# Tuning an antibody against ribonuclease H

The target is bacterial ribonuclease H, an enzyme that cuts the RNA strand of RNA–DNA hybrids. The site is a helical surface and the strand beside it.

Target sequence: MNTVEIYTDGACKGNPGPGGWGVLLKSGSVEKELFGGERETTNNRMEMMAVIQALEALKRPCHVILHADSQYVLKGINEWLAGWKARGWKTASKQPVKNVDLWQRLDSLLSQTEHRIEWRWVKGHDGDPGNERADALANRGVEQVL

Starting antibody Fv: VH: QVQLQESGPGLVKPSETLSLTCTVSGFSLKDYNLHWVRQAPGKGLEWLGVIARYGIIFYNTPFTSRLTISVDTSKNQFSLKLSSVTAADTAVYYCARSQDEVFDHWGQGTLVTVSS VL: EIVLTQSPDFQSVTPKEKVTITCRASQSVSNKLHWYQQKPDQSPKLLIKHANTLQSGIPSRFSGSGSGTDFTLTINSLEAEDAATYYCQQSGNFFLTFGQGTKLEIK

Here is the predicted structure of the unmutated complex.
């Protein structure tokens, strides 16, 4: 199983506002860059989109080392999704789940995954070149929709 | 009845790999977050990492380069490998499951001693 | 990293007295603070979850309080069987941490 290092980031000018997502995939000497933007979105949505796009880009089962700094995405995957699914995609107070469209996409991807996913939470700009490149790609996504 | 049981060698030589298995019963592995926690003799509890729902793995920062957690659902087992051990890795190792972000069930623990 | 600091580190107490153990978090964990009891040569046992919710099967002499950064475990009438080490644990973020422990001994 090949190891792929993935760096993801989201960016948003305002909350809501113009936003972008960026992904860098590295496997040995091979790299692939992805980015995109949305005119009216939030930082949390762009962070989710980056992870979704990264996973959708993989062609075969991989050992994925996923570098991301989103507590929102990690908490959703590990703690909240099970309860949301059991309650028909509503919170414990019977309110609609925020960002349910992206959570449903992510749940579908993860439920069908054959990847070994290791999550590495990184705080903001820590000087890692991969994290910096993902941030730059997210900002290119923002520029695309300004 | 929910049970977790650690197994593996009690003695490991320095620089080698510590390898443990947790065998579970009374619940499905894929429905819970499954953790490794250790306790050095006379010391407190230290969280090592988790294999969560969907098989997503998360390690405590100091262990990122040395720790491997994996699951074998066909055997109702999840495992720990800690490479390049030193005397500082001597501890009682616990497997545990979590629900609502708390450890509601623990194994009995197994002592692993790192010594020549 | 969220650091949990317990106080005191050690306390020798007389049966039937009220005992209070504190846990302070380096940043807010909301109500995501949990308490465990560990007797010698045993695994930890959950006592209190989410600051103040008593786990099923735990005697009512145990109670928890607090939110944010300051939390308290109370044993209202200490029994001899309560001699143990007590740990707080936070889940305010995904990097789970424990306090250093508070050892209670019976006089």
């Amino acid at each position: 199983m090949n190891t792929v290092e993935i760096y993801t980031d989201g960016a948003c000018k305002g909350n809501p506002g113009p936003g972008g997502w960026g992904v860098l995939l590295k496997s040995g000497s091979v790299e692939k860059e992805l980015f995109g933007g949305e005119r009216e979105t939030t930082n949390n949505r762009m962070e989710m989109m980056a992870v979704i796009q990264a996973l959708e880009a993989l062609k075969r089962p991989c050992h994925v080392i996923l570098h991301a700094d989103s507590q929102y995405v990690l908490k959703g995957i590990n703690e909240w999704l099970a309860g949301w699914k059991a309650r028909g995609w509503k919170t414990a107070s019977k309110q609609p789940v925020k960002n349910v469209d992206l959570w449903q996409r992510l749940d579908s991807l993860l439920s069908q995954t054959e990847h070994r996913i290791e999550w590495r939470w990184v705080k903001g700009h820590d000087g890692d070149p991969g994290n910096e490149r993902a941030d730059a790609l997210a900002n290119r996504g923002v520029e695309q929709v300004l | 009845q929910v049970q977790l049981q650690e197994s593996g060698p009690g003695l490991v030589k320095p620089s080698e790999t510590l390898s443990l298995t947790c065998t579970v019963s009374g619940f499905s592995l894929k429905d819970y977050n499954l953790h490794w926690v250790r306790q050095a003799p006379g010391k407190g509890l230290e969280w090592l990492g988790v294999i969560a729902r969907y098989g997503i793995i998360f390690y405590n920062t100091p262990f990122t380069s040395r720790l491997t957690i994996s699951v074998d659902t066909s055997k109702n087992q999840f495992s720990l490998k800690l490479s390049s051990v030193t005397a500082a890795d001597t501890a009682v190792y616990y497997c545990a499951r979590s629900q609502d972000e708390v450890f509601d069930h623990w194994g009995q623990g197994t002592l692993v001693t790192v010594s020549s | 990293e969220i650091v949990l600091t317990q106080s005191p580190d050690f306390q020798s107490v007389t049966p039937k007295e009220k005992v209070t153990i504190t846990c302070r978090a380096s940043q807010s964990v909301s109500n995501k603070l949990h308490w465990y009891q560990q007797k010698p040569d045993q695994s930890p046992k959950l006592l209190i979850k989410h600051a103040n919710t008593l786990q099923s099967g735990i005697p009512s002499r145990f109670s928890g309080s607090g939110s944010g950064t300051d939390f308290t475990l109370t044993i209202n009438s200490l029994e001899a069987e309560d001699a143990a080490t007590y740990y707080c644990q936070q889940s305010g973020n995904f990097f789970l941490t424990f306090g250093q422990g508070t050892k209670l001994e019976i006089k």

Every structure and outcome here is computed, and none comes from an assay. Numbering runs sequentially along each chain. Antibody residues are marked heavy or light; unmarked residues are the target's.

At the start, CDR-H2 supplies most of the interface. Heavy I57 pairs its backbone with the target strand at I117 and W119, while heavy Y54, I56 and F58 reach hydrophobic residues on the helices. In CDR-L3, light F94 meets L74 and light F95 meets W121.

## Heavy A52→W/Y59→R and light S91→W

Heavy A52 grazes N78, heavy Y59 hydrogen-bonds to R116 and rests on E118, and light S91 has no lasting contact. The mutant shows sharply reduced predicted binding. No reliable pose emerges, though bulky tryptophans and an arginine facing the positive R116 are plausible liabilities.

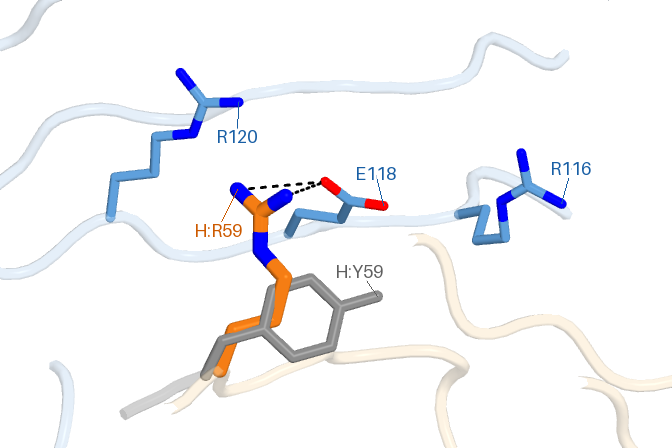
Heavy Y59→R near R116, E118 and R120, with the old side chain gray, the new one orange and target residues blue. The close-ups each come from a single predicted structure, whose polar contacts are dashed; the text follows the consensus of the predictions, so the two can differ.

## Heavy G55→W/I57→K/F58→I

Heavy G55 brushes I117, heavy I57 lies across R116 and E118, and heavy F58 contacts L74 and W119. These replacements seem to leave predicted affinity far lower. The antibody cannot be placed confidently, perhaps because the strand-pairing segment is disrupted.

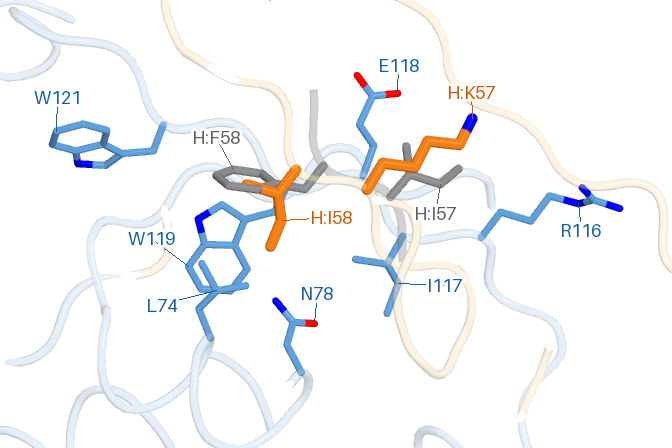
Heavy I57→K/F58→I with L74, R116, E118 and W119.

## Heavy N33→D/I57→V

Heavy N33 just reaches N78, and heavy I57 pairs with the strand. The modelled interaction suffers badly. There is no dependable structure to explain why such modest changes cost so much.

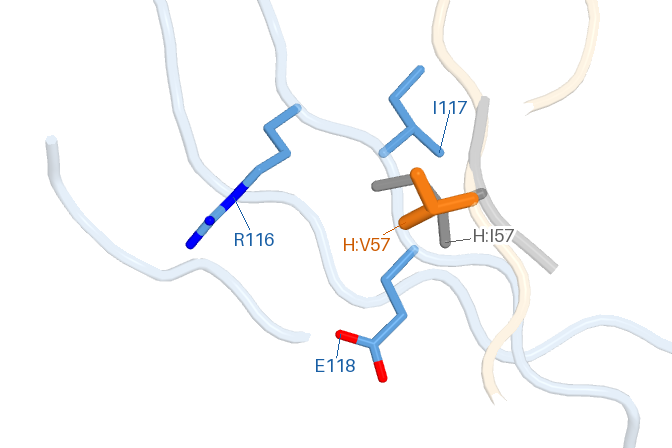
Heavy I57→V beside R116, I117 and E118.

## Heavy R53→T/I56→V

Heavy R53 hydrogen-bonds to the N78 backbone and touches A82; heavy I56 nestles among I77, L110, I117 and W119. The mutant is predicted to fall far short of the running best. Its pose is uncertain, but shortening both side chains together may remove too much contact.

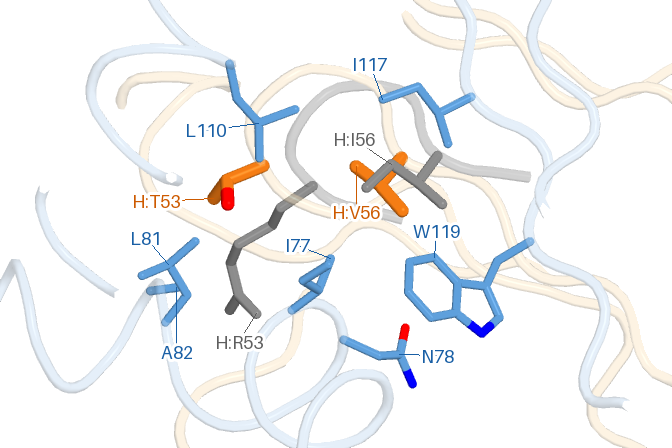
Heavy R53→T/I56→V with I77, N78, A82 and I117.

## Light N93→E/F95→P

Light N93 has no stable partner, while light F95 leans on W121. This mutant shows reduced computed binding. Light E93 and the light F94 backbone reach Q71, but the proline abandons W121 and heavy Y54 loses I77. The lost hydrophobic contacts probably outweigh the gains.

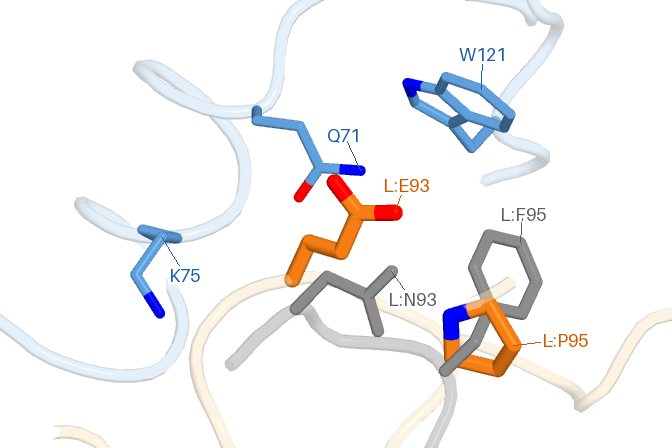
Light N93→E/F95→P with Q71, K75 and W121.

## Light N93→L/F94→Y

Of these two residues, only light F94 steadily touches the target, at L74. The replacements appear to leave predicted affinity higher, and the mutant becomes the running best.

Light L93 now meets Q71. Light Y94 keeps L74, touches K75, and hydrogen-bonds to N78, E79 and, through its backbone, Q71. Heavy R53 loses its N78 bond and heavy Y54 its S111 contact. Tyrosine's hydroxyl plausibly suits this polar rim, though the leucine may share the credit.

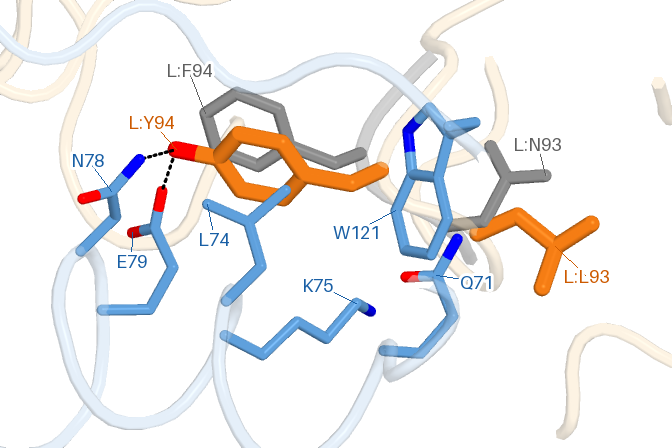
Light N93→L/F94→Y with Q71, L74, K75, N78 and E79.

## Heavy I56→T/D100→Y

Heavy I56 now contacts I77, N78 and I117, and heavy D100 sits near the similarly charged E79. The predicted interaction suffers greatly. No convincing pose remains; a polar threonine among hydrophobic neighbors may cost more than any relief from repulsion.

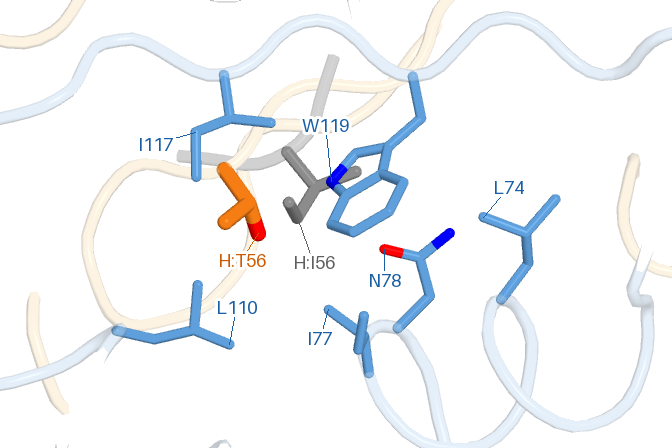
Heavy I56→T with I77, N78 and I117.

## Heavy A52→L/E101→G

Heavy A52 rests against N78. Heavy E101 forms a salt bridge with K75, despite lying against the acidic E79. In the model, this binder severely underperforms the running best. Its placement is unreliable, so crowding at N78 and loss of the bridge are only possibilities.

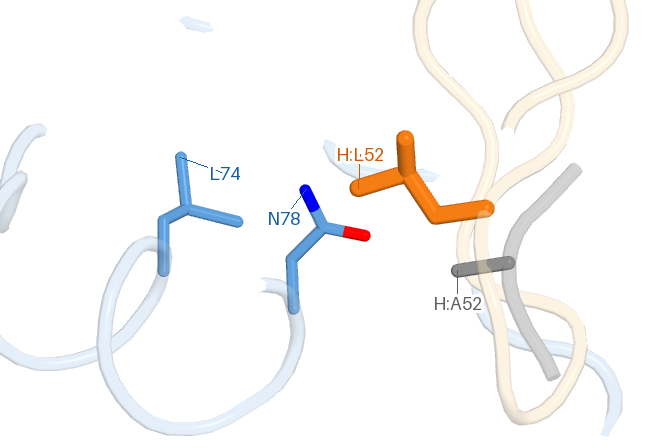
Heavy A52→L near L74 and N78.

## Heavy I57→N/E101→L

Heavy I57 covers R116 and E118, while heavy E101 bridges to K75. The mutant shows much weaker predicted binding. Strand pairing survives, but heavy N57 loses R116, heavy L101 touches only E79, and light S91 loses a backbone bond to K75. Backbone pairing alone is apparently insufficient.

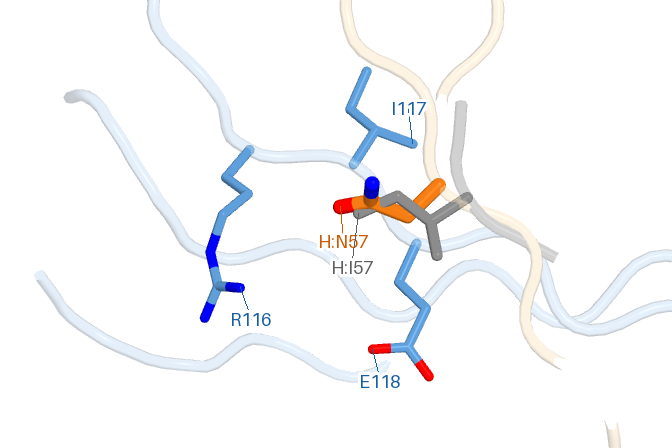
Heavy I57→N beside R116, I117 and E118.

## Heavy A52→L/G55→P

Heavy A52 contacts N78, and heavy G55 skims I117. It would seem that this pair leaves computed affinity far lower. Yet heavy L52 keeps N78, heavy P55 touches T113 and pairs with the I117 backbone, and heavy I56 gains L110. These contacts do not explain the drop; loop strain might.

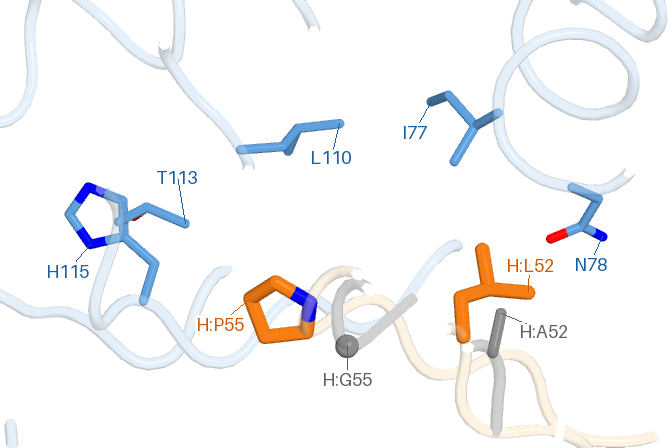
Heavy A52→L/G55→P with N78, L110 and T113.

## Heavy L29→V/D31→S

Neither CDR-H1 residue holds a contact with the target. The modelled interaction benefits, and both replacements join the running best. The new residues also stay clear of the target, but heavy Y54 gains a hydrogen bond to K85, suggesting an indirect effect on the neighboring loop.

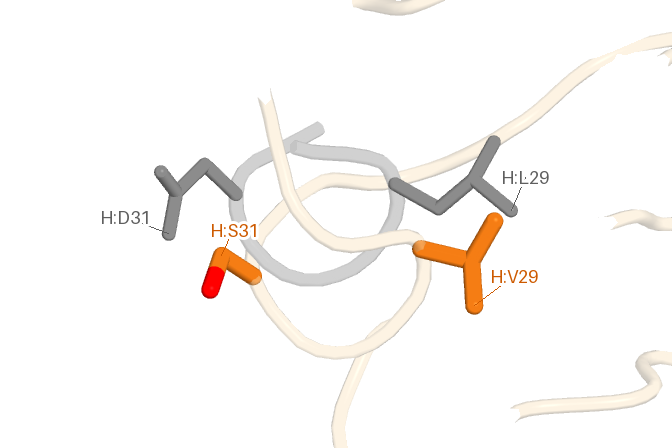
Heavy L29→V/D31→S, with no target residue near enough to draw.

## Heavy G55→I/E101→N

Heavy G55 now shares a backbone hydrogen bond with I117, and heavy E101 still bridges to K75. The binder is predicted to trail the running best by a wide margin.

Heavy I55 adds packing against I117, heavy N101 trades the bridge for a hydrogen bond to E79, and heavy I56 gains L110. Heavy R53 engages D107 and S111, while heavy Y54 loses L81, K85 and D107. The new contacts probably cannot repay the losses at the tyrosine and the bridge.

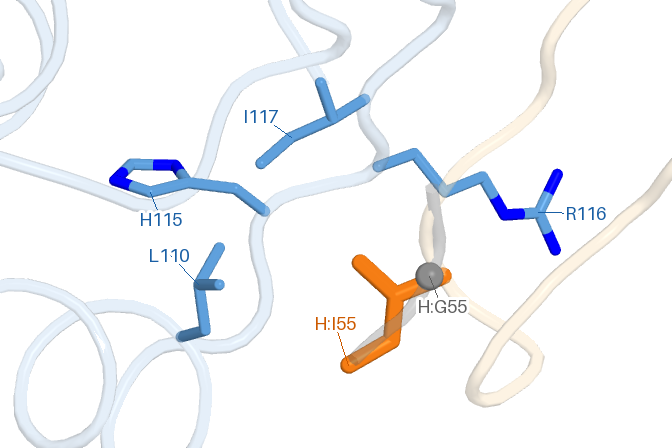
Heavy G55→I near L110, R116 and I117.

## Heavy K30→T/I56→V

Heavy K30 makes no persistent contact; heavy I56 sits against I77 and I117. The mutant shows reduced binding in the model. Heavy V56 keeps both partners and heavy T30 gains none, leaving the decline unexplained.

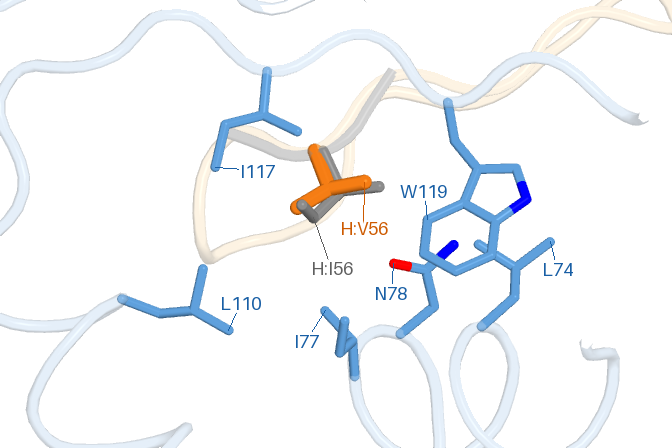
Heavy I56→V with I77, I117 and W119.

## Heavy Y54→T and light G92→E

Heavy Y54 lies on L81 and L110 and hydrogen-bonds to K85 and D107. Light G92 grazes K75. Predicted affinity appears lower with this pair. Heavy T54 touches only I77, and light E92 scarcely reaches K75. Losing the tyrosine likely outweighs new packing by heavy Y59 on E118 and light Y94 on N78.

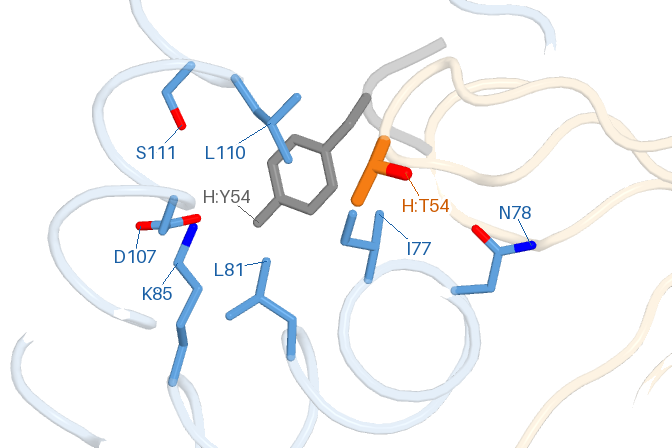
Heavy Y54→T with I77, L81, K85, D107 and L110.

## Heavy I56→V/F58→L

Heavy I56 contacts I77 and I117, and heavy F58 contacts L74 and W119. The computed interaction benefits, making this the running best. Heavy V56 now meets N78, I117 and W119, heavy L58 retains W119, and heavy Y54 gains I77. Since the same valine appears in two losing mutants, either the leucine drives the gain or the two fit better together.

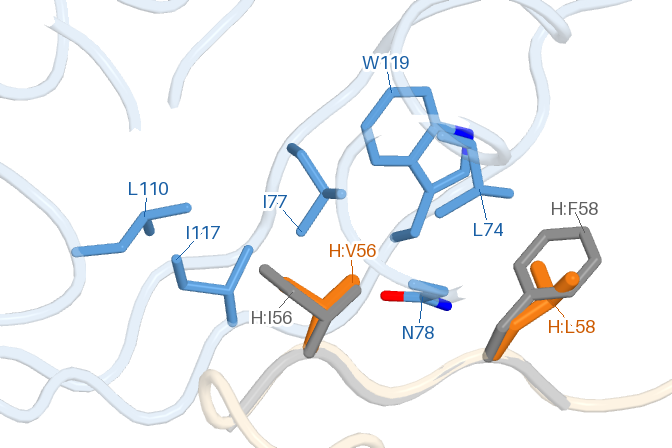
Heavy I56→V/F58→L with L74, I77, N78, I117 and W119.

## Heavy Q99→D and light G92→E

Heavy Q99 lacks a steady partner, and light G92 only brushes K75. The binder is expected to perform about like the running best, which stays unchanged. Neither acid forms a salt bridge. This suggests that heavy Y54→T caused the earlier loss involving light G92→E.

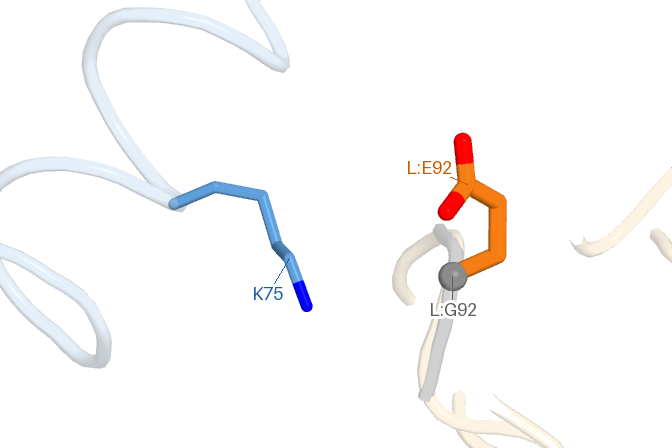
Light G92→E beside K75.

## Heavy A52→N/I57→L and light F95→L

Heavy A52 touches N78, heavy I57 lines the strand, and light F95 now only skims W121. The mutant shows improved predicted binding and is carried forward.

Heavy N52 hydrogen-bonds to N78, heavy L57 preserves the strand contacts, and light L95 settles against W121. Heavy Y54 gains S111, heavy L58 gains L74, and the light G92 backbone bonds to K75. Heavy G55 loses its I117 bond, and heavy V56 loses N78 and W119. An amide partner plausibly suits N78, but no single replacement can be credited.

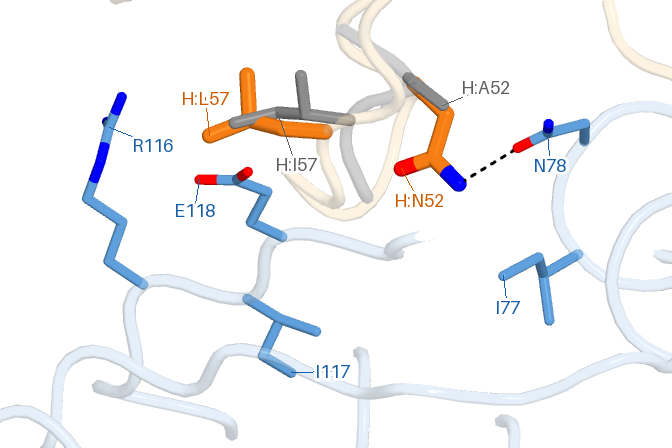
Heavy A52→N/I57→L with N78, R116, I117 and E118.

## The resulting antibody

This last mutant is the overall best, with a confidently modelled interface and predicted binding far better than the start. It carries heavy L29→V/D31→S/A52→N/I56→V/I57→L/F58→L and light N93→L/F94→Y/F95→L.

Final sequence: VH: QVQLQESGPGLVKPSETLSLTCTVSGFSVKSYNLHWVRQAPGKGLEWLGVINRYGVLLYNTPFTSRLTISVDTSKNQFSLKLSSVTAADTAVYYCARSQDEVFDHWGQGTLVTVSS VL: EIVLTQSPDFQSVTPKEKVTITCRASQSVSNKLHWYQQKPDQSPKLLIKHANTLQSGIPSRFSGSGSGTDFTLTINSLEAEDAATYYCQQSGLYLLTFGQGTKLEIK

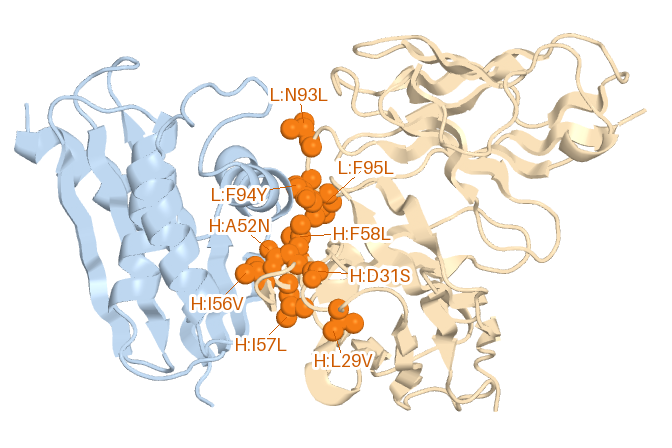
The final complex, with the target pale blue, the antibody pale orange and changed side chains as orange spheres.

## What this target wants from a binder

The predictions favor a CDR-H2 backbone paired with I117 and W119, supported by hydrophobic side chains at heavy 56 and 58 and isoleucine or leucine at heavy 57. On the helices, they favor tyrosines that both pack and hydrogen-bond: heavy 54 near L81, D107 and L110, and light 94 near L74 and N78. The best combination also offers asparagine at heavy 52 to N78, and leucines at light 93 and 95 to Q71 and W121.

They disfavor replacing heavy G55 or E101, shrinking heavy Y54, large hydrophobic residues at heavy 52, polar residues at heavy 56 or 57, and proline at light 95. These warnings all come from combined replacements, and as heavy I56→V shows, a replacement can fare differently in different company.